Mutating a Nanobody Against a Helix-Turn-Helix Regulator

The target is a helix-turn-helix transcriptional regulator from Bacillales, or possibly one domain of it.

Target sequence: MSDLLIGRLIKELRKKKNITMVDFAKRIKISQPSLSKIESGRQEVSFSLLESICHEFGITRSHFFQMLERDSIYHQTSSALNFEEPVDANKEIEHKIGELVSKMTFEQKKALFTFLFSSSKE

Its site has a helical part, where hydrophobic L5, L9, L13 and M67 lie among charged R8, E12, R70 and D71, and a loop running from L81 to V87.

The binder is a nanobody, which starts as: QVQLVESGGRLVQTGGSLRLSCAASGDIFIIDAMGWFRQAPGKEREFVAAINWISGSTYYADSVAGRFTISRDNAKNTVALQMNSLKPEDTAIYYCAAKIWRLDGSLKNYWGQGTQVTVSS

In silico complex, binder last:
Amino acid sequence: MSDLLIGRLIKELRKKKNITMVDFAKRIKISQPSLSKIESGRQEVSFSLLESICHEFGITRSHFFQMLERDSIYHQTSSALNFEEPVDANKEIEHKIGELVSKMTFEQKKALFTFLFSSSKE
Amino acid sequence: QVQLVESGGRLVQTGGSLRLSCAASGDIFIIDAMGWFRQAPGKEREFVAAINWISGSTYYADSVAGRFTISRDNAKNTVALQMNSLKPEDTAIYYCAAKIWRLDGSLKNYWGQGTQVTVSS
Repeated sequence: MSDLLIGRLIKELRKKKNITMVDFAKRIKISQPSLSKIESGRQEVSFSLLESICHEFGITRSHFFQMLERDSIYHQTSSALNFEEPVDANKEIEHKIGELVSKMTFEQKKALFTFLFSSSKE
Repeated sequence: QVQLVESGGRLVQTGGSLRLSCAASGDIFIIDAMGWFRQAPGKEREFVAAINWISGSTYYADSVAGRFTISRDNAKNTVALQMNSLKPEDTAIYYCAAKIWRLDGSLKNYWGQGTQVTVSS
């Protein structure tokens, strides 16, 4: 696992919590220059230090590495970049209906509403 | 809850340029990846570009490679798509998409509502 990616994720986690480098370094008991090197990938993070970092963010080491491994291991696969969930036929139809309705005139929408309302009462 | 909001779609001339933006807001822990898909009338939604959030690695469909550039602003949870040398075949609704880690450890997919790009000849 790349020290650069580890450092980048630590930086993202720190920024998400809106913690300065000075304050975060104090919390995990290292110098601010050491934290700067870690976040830039110029210094390795020990296992004990990583445990302290994960504790400060309320995540497990497992979750931390899952975030890194998806980013670095799945970097080229189409499944890793696939943003589509398994097709839900009902949701897909609902989406397409919405697109068609958005193109309708007011009179067309009114006619559709009347039809759908009378059908749903049956 | 997470919301993706696209902006920047409009009418442009062939050969022109356009920049799309998408901001993610709401209950966001860590973004895994963000990207753009597009759908032309009567066609299937197709991949355009994506960027991995931590590594910054970028990926492009062959049809847009060299013309489009995806970029991110990690501080603002924003992704942008710079579209140059636009062609009529680039006309579509452009959708922002994101894979986002939840604090509970789950990874969820999110989609924006889309922004229309029209390239006139």

Numbering is sequential along each chain and follows no antibody scheme. Every structure and binding effect here is computed, and none is measured. Each mutant is made from the best design so far, called the template, and compared with it.

1. Does the mutant with I28R and G35L, both in CDR1, outperform the template? No, it is predicted to underperform. In the template, I28 hydrogen bonds through its backbone to target K16, and G35 just grazes target F83. Arginine may be repelled by the lysine, or leucine may crowd the ring, but the mutant has no reliable modelled pose to tell us.

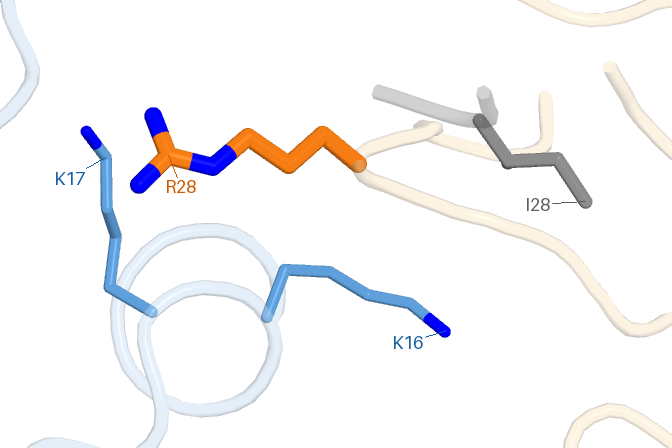
I28R near target K16 and K17, with the old side chain gray, the new one orange and target residues blue. These views use one predicted model apiece and draw its polar contacts as dashes; some don't hold up in repeat predictions, and the text doesn't count them.

2. Would you agree that I54V in CDR2 with K99Y in CDR3 makes a better binder? The prediction disagrees: it binds far worse. I54 rests on target L5 and L9, while K99 lies against target F83 and hydrogen bonds to the target's N82 backbone. Valine may fall short of the leucines, or tyrosine may be too bulky. With the mutant's placement uncertain, both remain guesses.

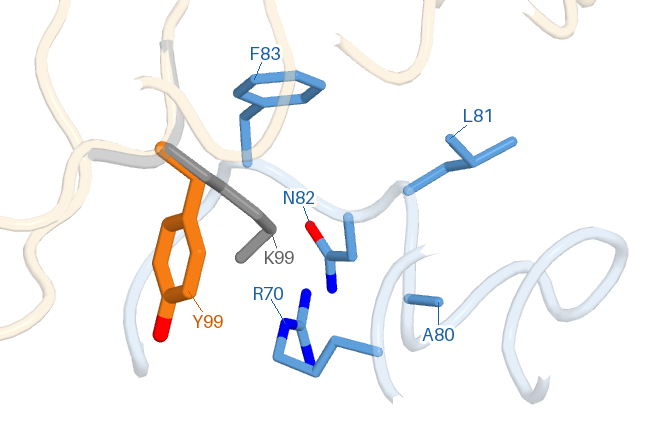
K99Y, overlaid on the template's pose, with target R70, L81, N82 and F83.

3. How do I28D in CDR1 and W101Y in CDR3 compare with the template? The mutant probably underperforms by a wide margin, and no convincing complex emerges. W101 spreads across target H63, Q66, M67 and R70, a surface that the smaller tyrosine may cover poorly. Aspartate could in principle suit target K16, but its effect cannot be separated out.

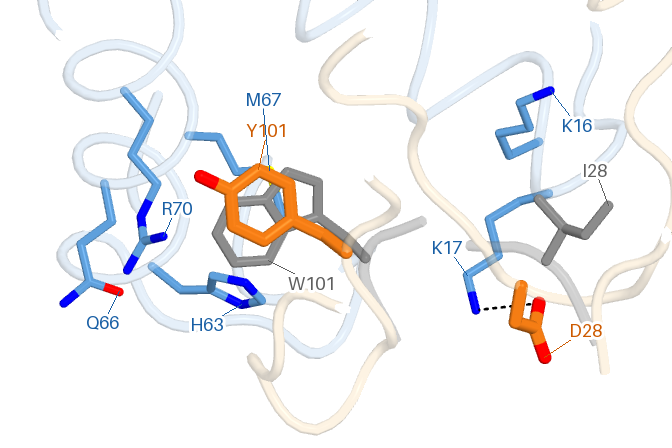
W101Y and I28D with target K16, H63, Q66, M67 and R70.

4. Does N52W in CDR2 give better affinity? Yes, predicted affinity is better. Asparagine touches target D71 and hydrogen bonds to its backbone. Tryptophan gives up that bond but lies against target R70, D71 and L81, so the gain plausibly comes from a broad ring bridging helix and loop. N52W joins the template.

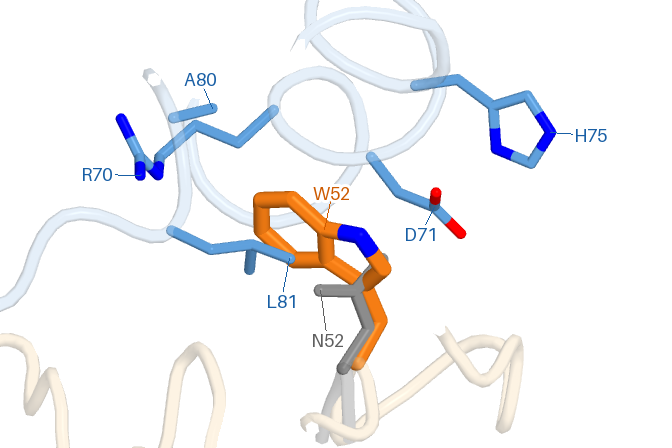
N52W with target R70, D71 and L81.

5. Is binding increased, decreased or unchanged by Y59R in CDR2 with L107K in CDR3? It is sharply decreased in the prediction. Y59 contacts target H75 and L81 and hydrogen bonds to the H75 backbone, while L107 leans on target R70. Lysine would put a positive charge beside that arginine, a possible cause, though the mutant cannot be placed with confidence.

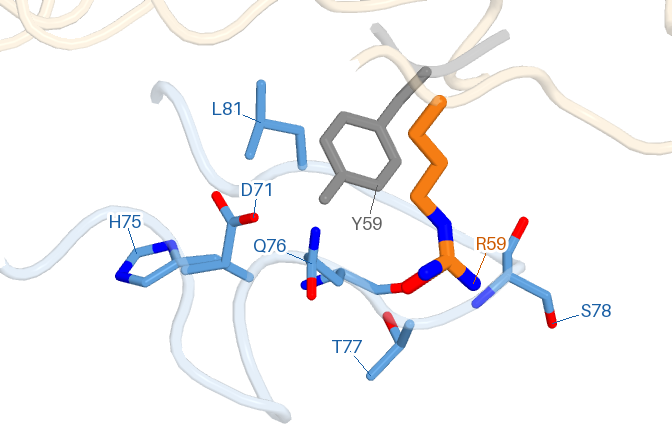
Y59R with target H75, Q76 and L81.

6. How does L107F alone, in CDR3, alter recognition of the target? Predicted recognition worsens greatly. Phenylalanine keeps leucine's contact with target R70 and also reaches target V87, so the contacts do not explain the loss. Perhaps the rigid ring fits less comfortably; touching more of the target is no guarantee of improvement. L107 stays.

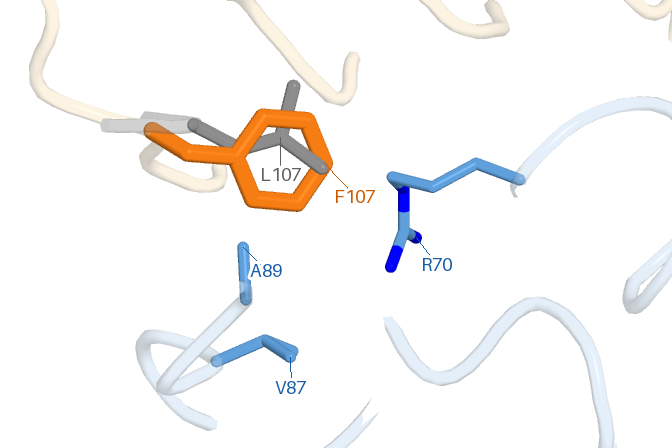
L107F with target R70, V87 and A89.

7. Does the CDR3 mutant N109I outperform the template? No, it is expected to underperform. Asparagine touches target F83 and E85 and hydrogen bonds to the F83 backbone. Isoleucine adds contact with target E84, but its side chain cannot make that bond, and binder W111 loses its own bond to the same backbone. The exposed loop backbone seems to need polar partners.

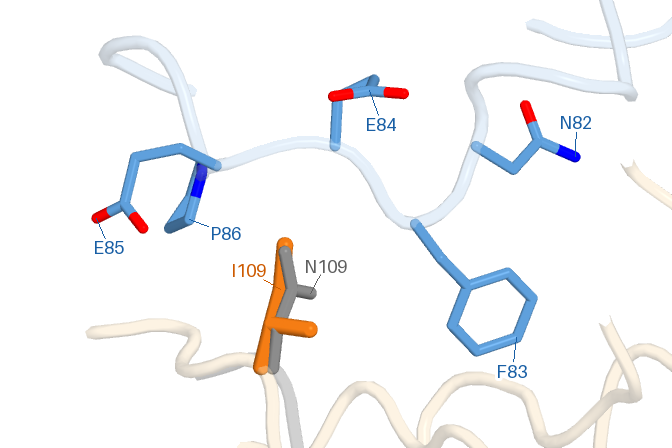
N109I with target F83, E84 and E85.

8. Is it fair to say that I54N in CDR2 with K99L in CDR3 makes a better binder? No, it is predicted to bind far worse, with no dependable pose. I54 sits on target L5, L9 and E12, where asparagine would bring a polar amide against leucines. Leucine at 99 would remove a charge near target R70, but also the bond to the target's N82 backbone. This pair alone cannot show which matters.

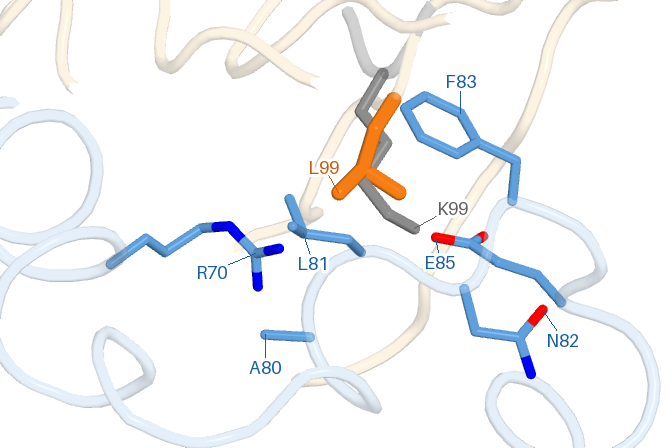
K99L, overlaid on the template's pose, with target R70, L81, N82 and F83.

9. What do S55I and S57K, both in CDR2, do relative to the template? The mutant probably underperforms badly, and its position on the target is unresolved. S55 touches target L5 and hydrogen bonds to target R8 and D71, whereas S57 only brushes target D71 and H75. Isoleucine lacks the hydroxyl that serves D71, a plausible cost, though the lysine may contribute.

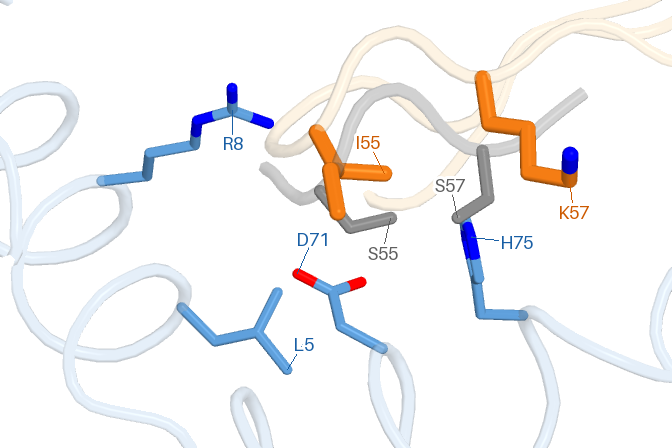
S55I and S57K with target L5, R8, D71 and H75.

10. Do S57H in CDR2 and L103Q in CDR3 improve affinity? Yes, computed affinity improves. Both original residues make only glancing contact. Histidine now rests against target D71 and hydrogen bonds to it, while glutamine hydrogen bonds to the backbone of target F57. Either or both may help by turning a loose edge into a polar contact, and both enter the template.

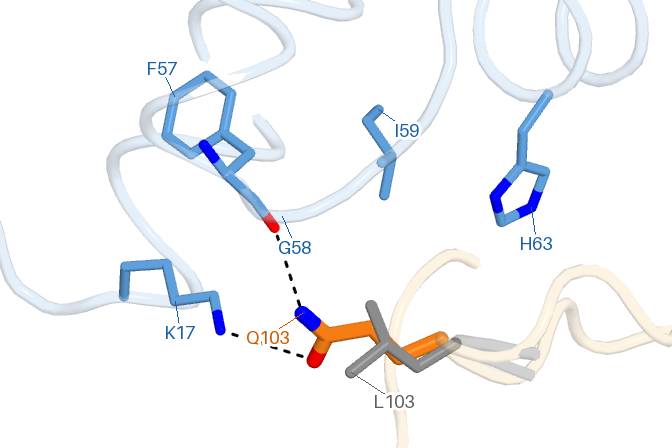
L103Q with target F57, G58, I59 and H63.

11. Does binding rise, fall or hold with K99L and R102G, both in CDR3? It rises in the prediction. Leucine gives up lysine's bond to the target's N82 backbone, but removes the like charge near target R70 and nestles against target L81, F83 and V87. Position 102 only skims target H63, before and after. Elsewhere, binder A50 shifts from target L81 to F83, and binder I54 reaches target L68. A hydrophobic residue at 99 appears to suit the loop, though R102G may share the credit. This also points to I54N as the likelier problem in mutant 8. Both mutations are kept.

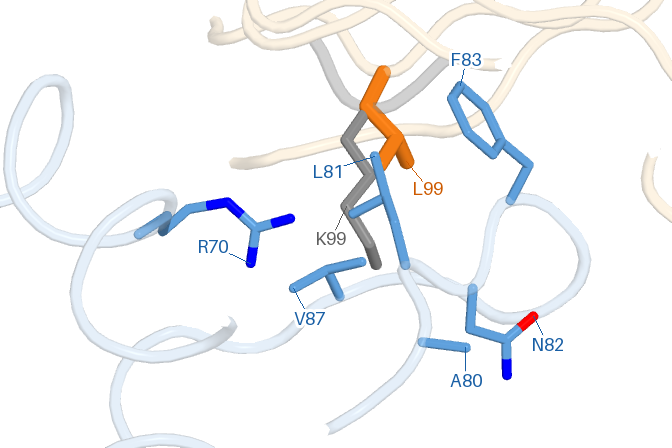
K99L with target R70, L81, F83 and V87.

12. How is recognition altered by A97V and Q103F, both in CDR3? Modelled recognition becomes much worse. Valine touches target F83 just as alanine does, but phenylalanine loses glutamine's bond to the target's F57 backbone and makes little contact in return. Binder W52 also loses a hydrogen bond it has by now formed to target D71. The lost bonds, crowding at 97, or both could be responsible.

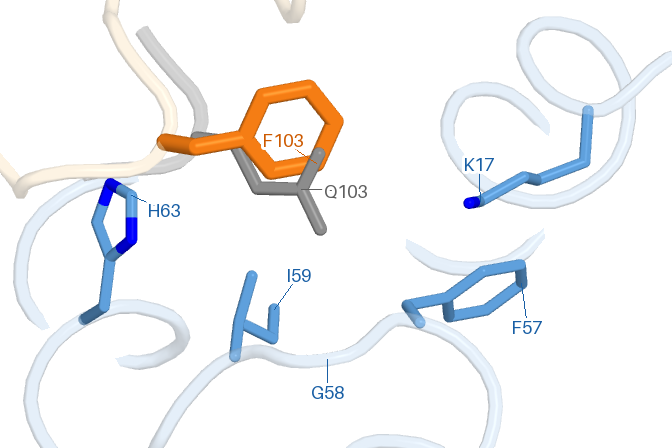
Q103F with target F57, I59 and H63.

13. Does the CDR3 mutant with G105D and L107F outperform the template? No, it is predicted to fall far short, and no trustworthy pose is found. G105 hardly meets target H63, while L107 now contacts both target R70 and V87. L107F already fares poorly alone, making it a reasonable suspect, though replacing a flexible glycine may also strain CDR3.

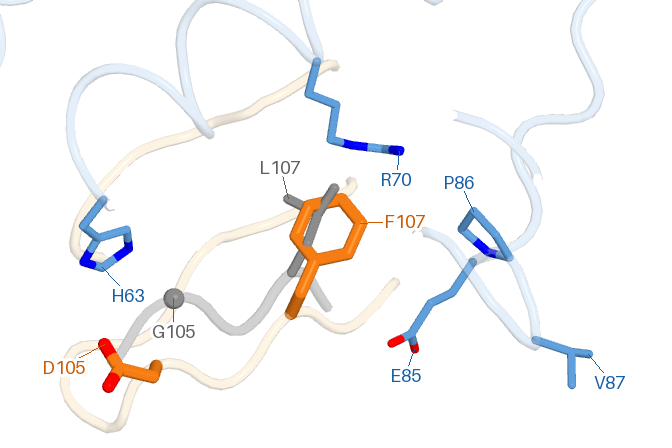
L107F and G105D with target H63, R70 and V87.

14. Would you call the CDR2 mutant with A50I and I54E a better binder? The prediction says it binds far worse, with no clear pose. A50 lies against target F83, where isoleucine may not fit. I54 lies on target L5, L9, E12 and L68, so glutamate would put a negative charge among leucines and beside another glutamate. Every replacement of I54 so far accompanies a large predicted loss, though none is tested alone.

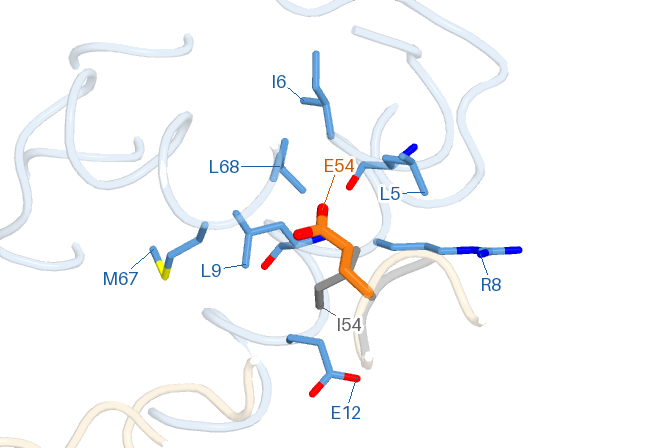
I54E, overlaid on the template's pose, with target L5, R8, L9, E12 and L68.

15. How do G35M in CDR1 and Y59F in CDR2 measure up to the template? The mutant probably underperforms severely. Methionine presses on target F83, which glycine scarcely reaches, and phenylalanine meets target T77 and L81, where Y59 no longer has a steady contact. However, binder A50 loses target F83, and binder W52 loses its bond to target D71. Bulk at 35 may displace the target loop, which would also fit mutant 1.

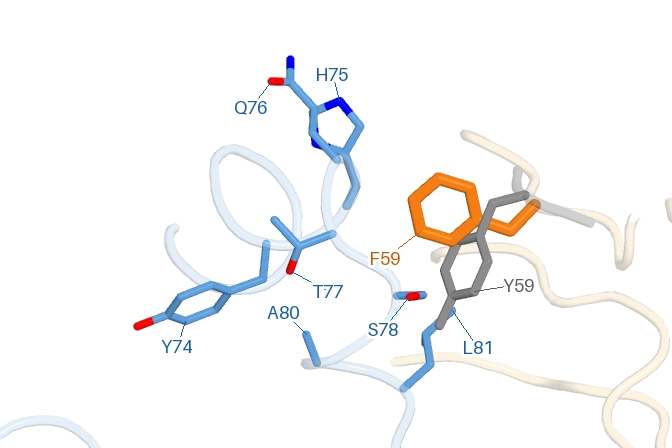
Y59F with target H75, T77 and L81.

16. Does S55Y in CDR2 give better affinity than the template has? No, predicted affinity is far poorer. Tyrosine keeps the contact with target L5 but loses serine's hydrogen bonds to target R8 and D71. Binder I30 also slips off target L9 and E12, and binder W52 loses its bond to D71. Together with mutant 9, this suggests that the position needs a small polar side chain.

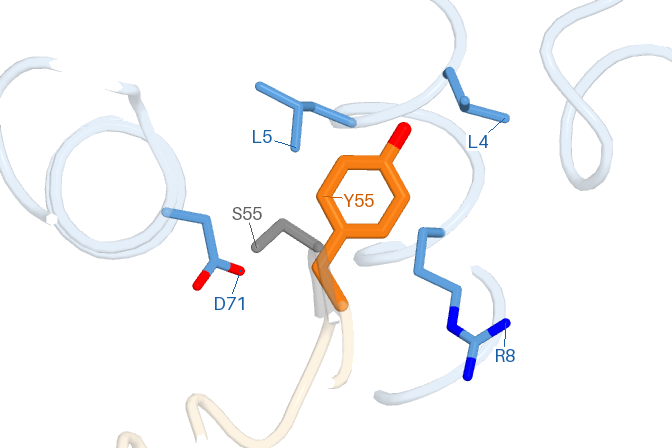
S55Y with target L5, R8 and D71.

The best design overall is mutant 11, carrying N52W, S57H, K99L, R102G and L103Q. It is predicted to bind far better than the start, with moderate confidence in the modelled interface.

Final sequence: QVQLVESGGRLVQTGGSLRLSCAASGDIFIIDAMGWFRQAPGKEREFVAAIWWISGHTYYADSVAGRFTISRDNAKNTVALQMNSLKPEDTAIYYCAALIWGQDGSLKNYWGQGTQVTVSS

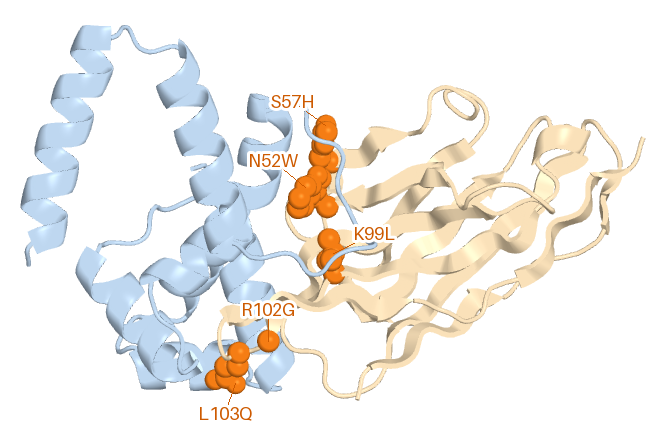
The final complex, with the target pale blue, the binder pale orange and side chains that differ from the start as orange spheres.

So what does this target want? On its helices, the predictions favor hydrophobic cover from binder F29, I30 and I54 over the leucines, with tryptophans at 52 and 101 flanking target R70. That arginine also pairs with binder D32 and contacts binder L107. Target D71 suits hydrogen-bonding partners, namely binder W52, a small S55 and H57, while binder Q103 serves the target's F57 backbone.

On the target's loop, the predictions favor leucine at binder position 99, small residues at 35, 50 and 97 around target F83, and binder N109 and W111 bonding to its backbone. They disfavor phenylalanine at 107, tyrosine at 55 and isoleucine at 109. Less firmly, since the evidence comes from paired mutations, they argue against shorter or polar residues at 54, added bulk around target F83, and positive charge beside target R70.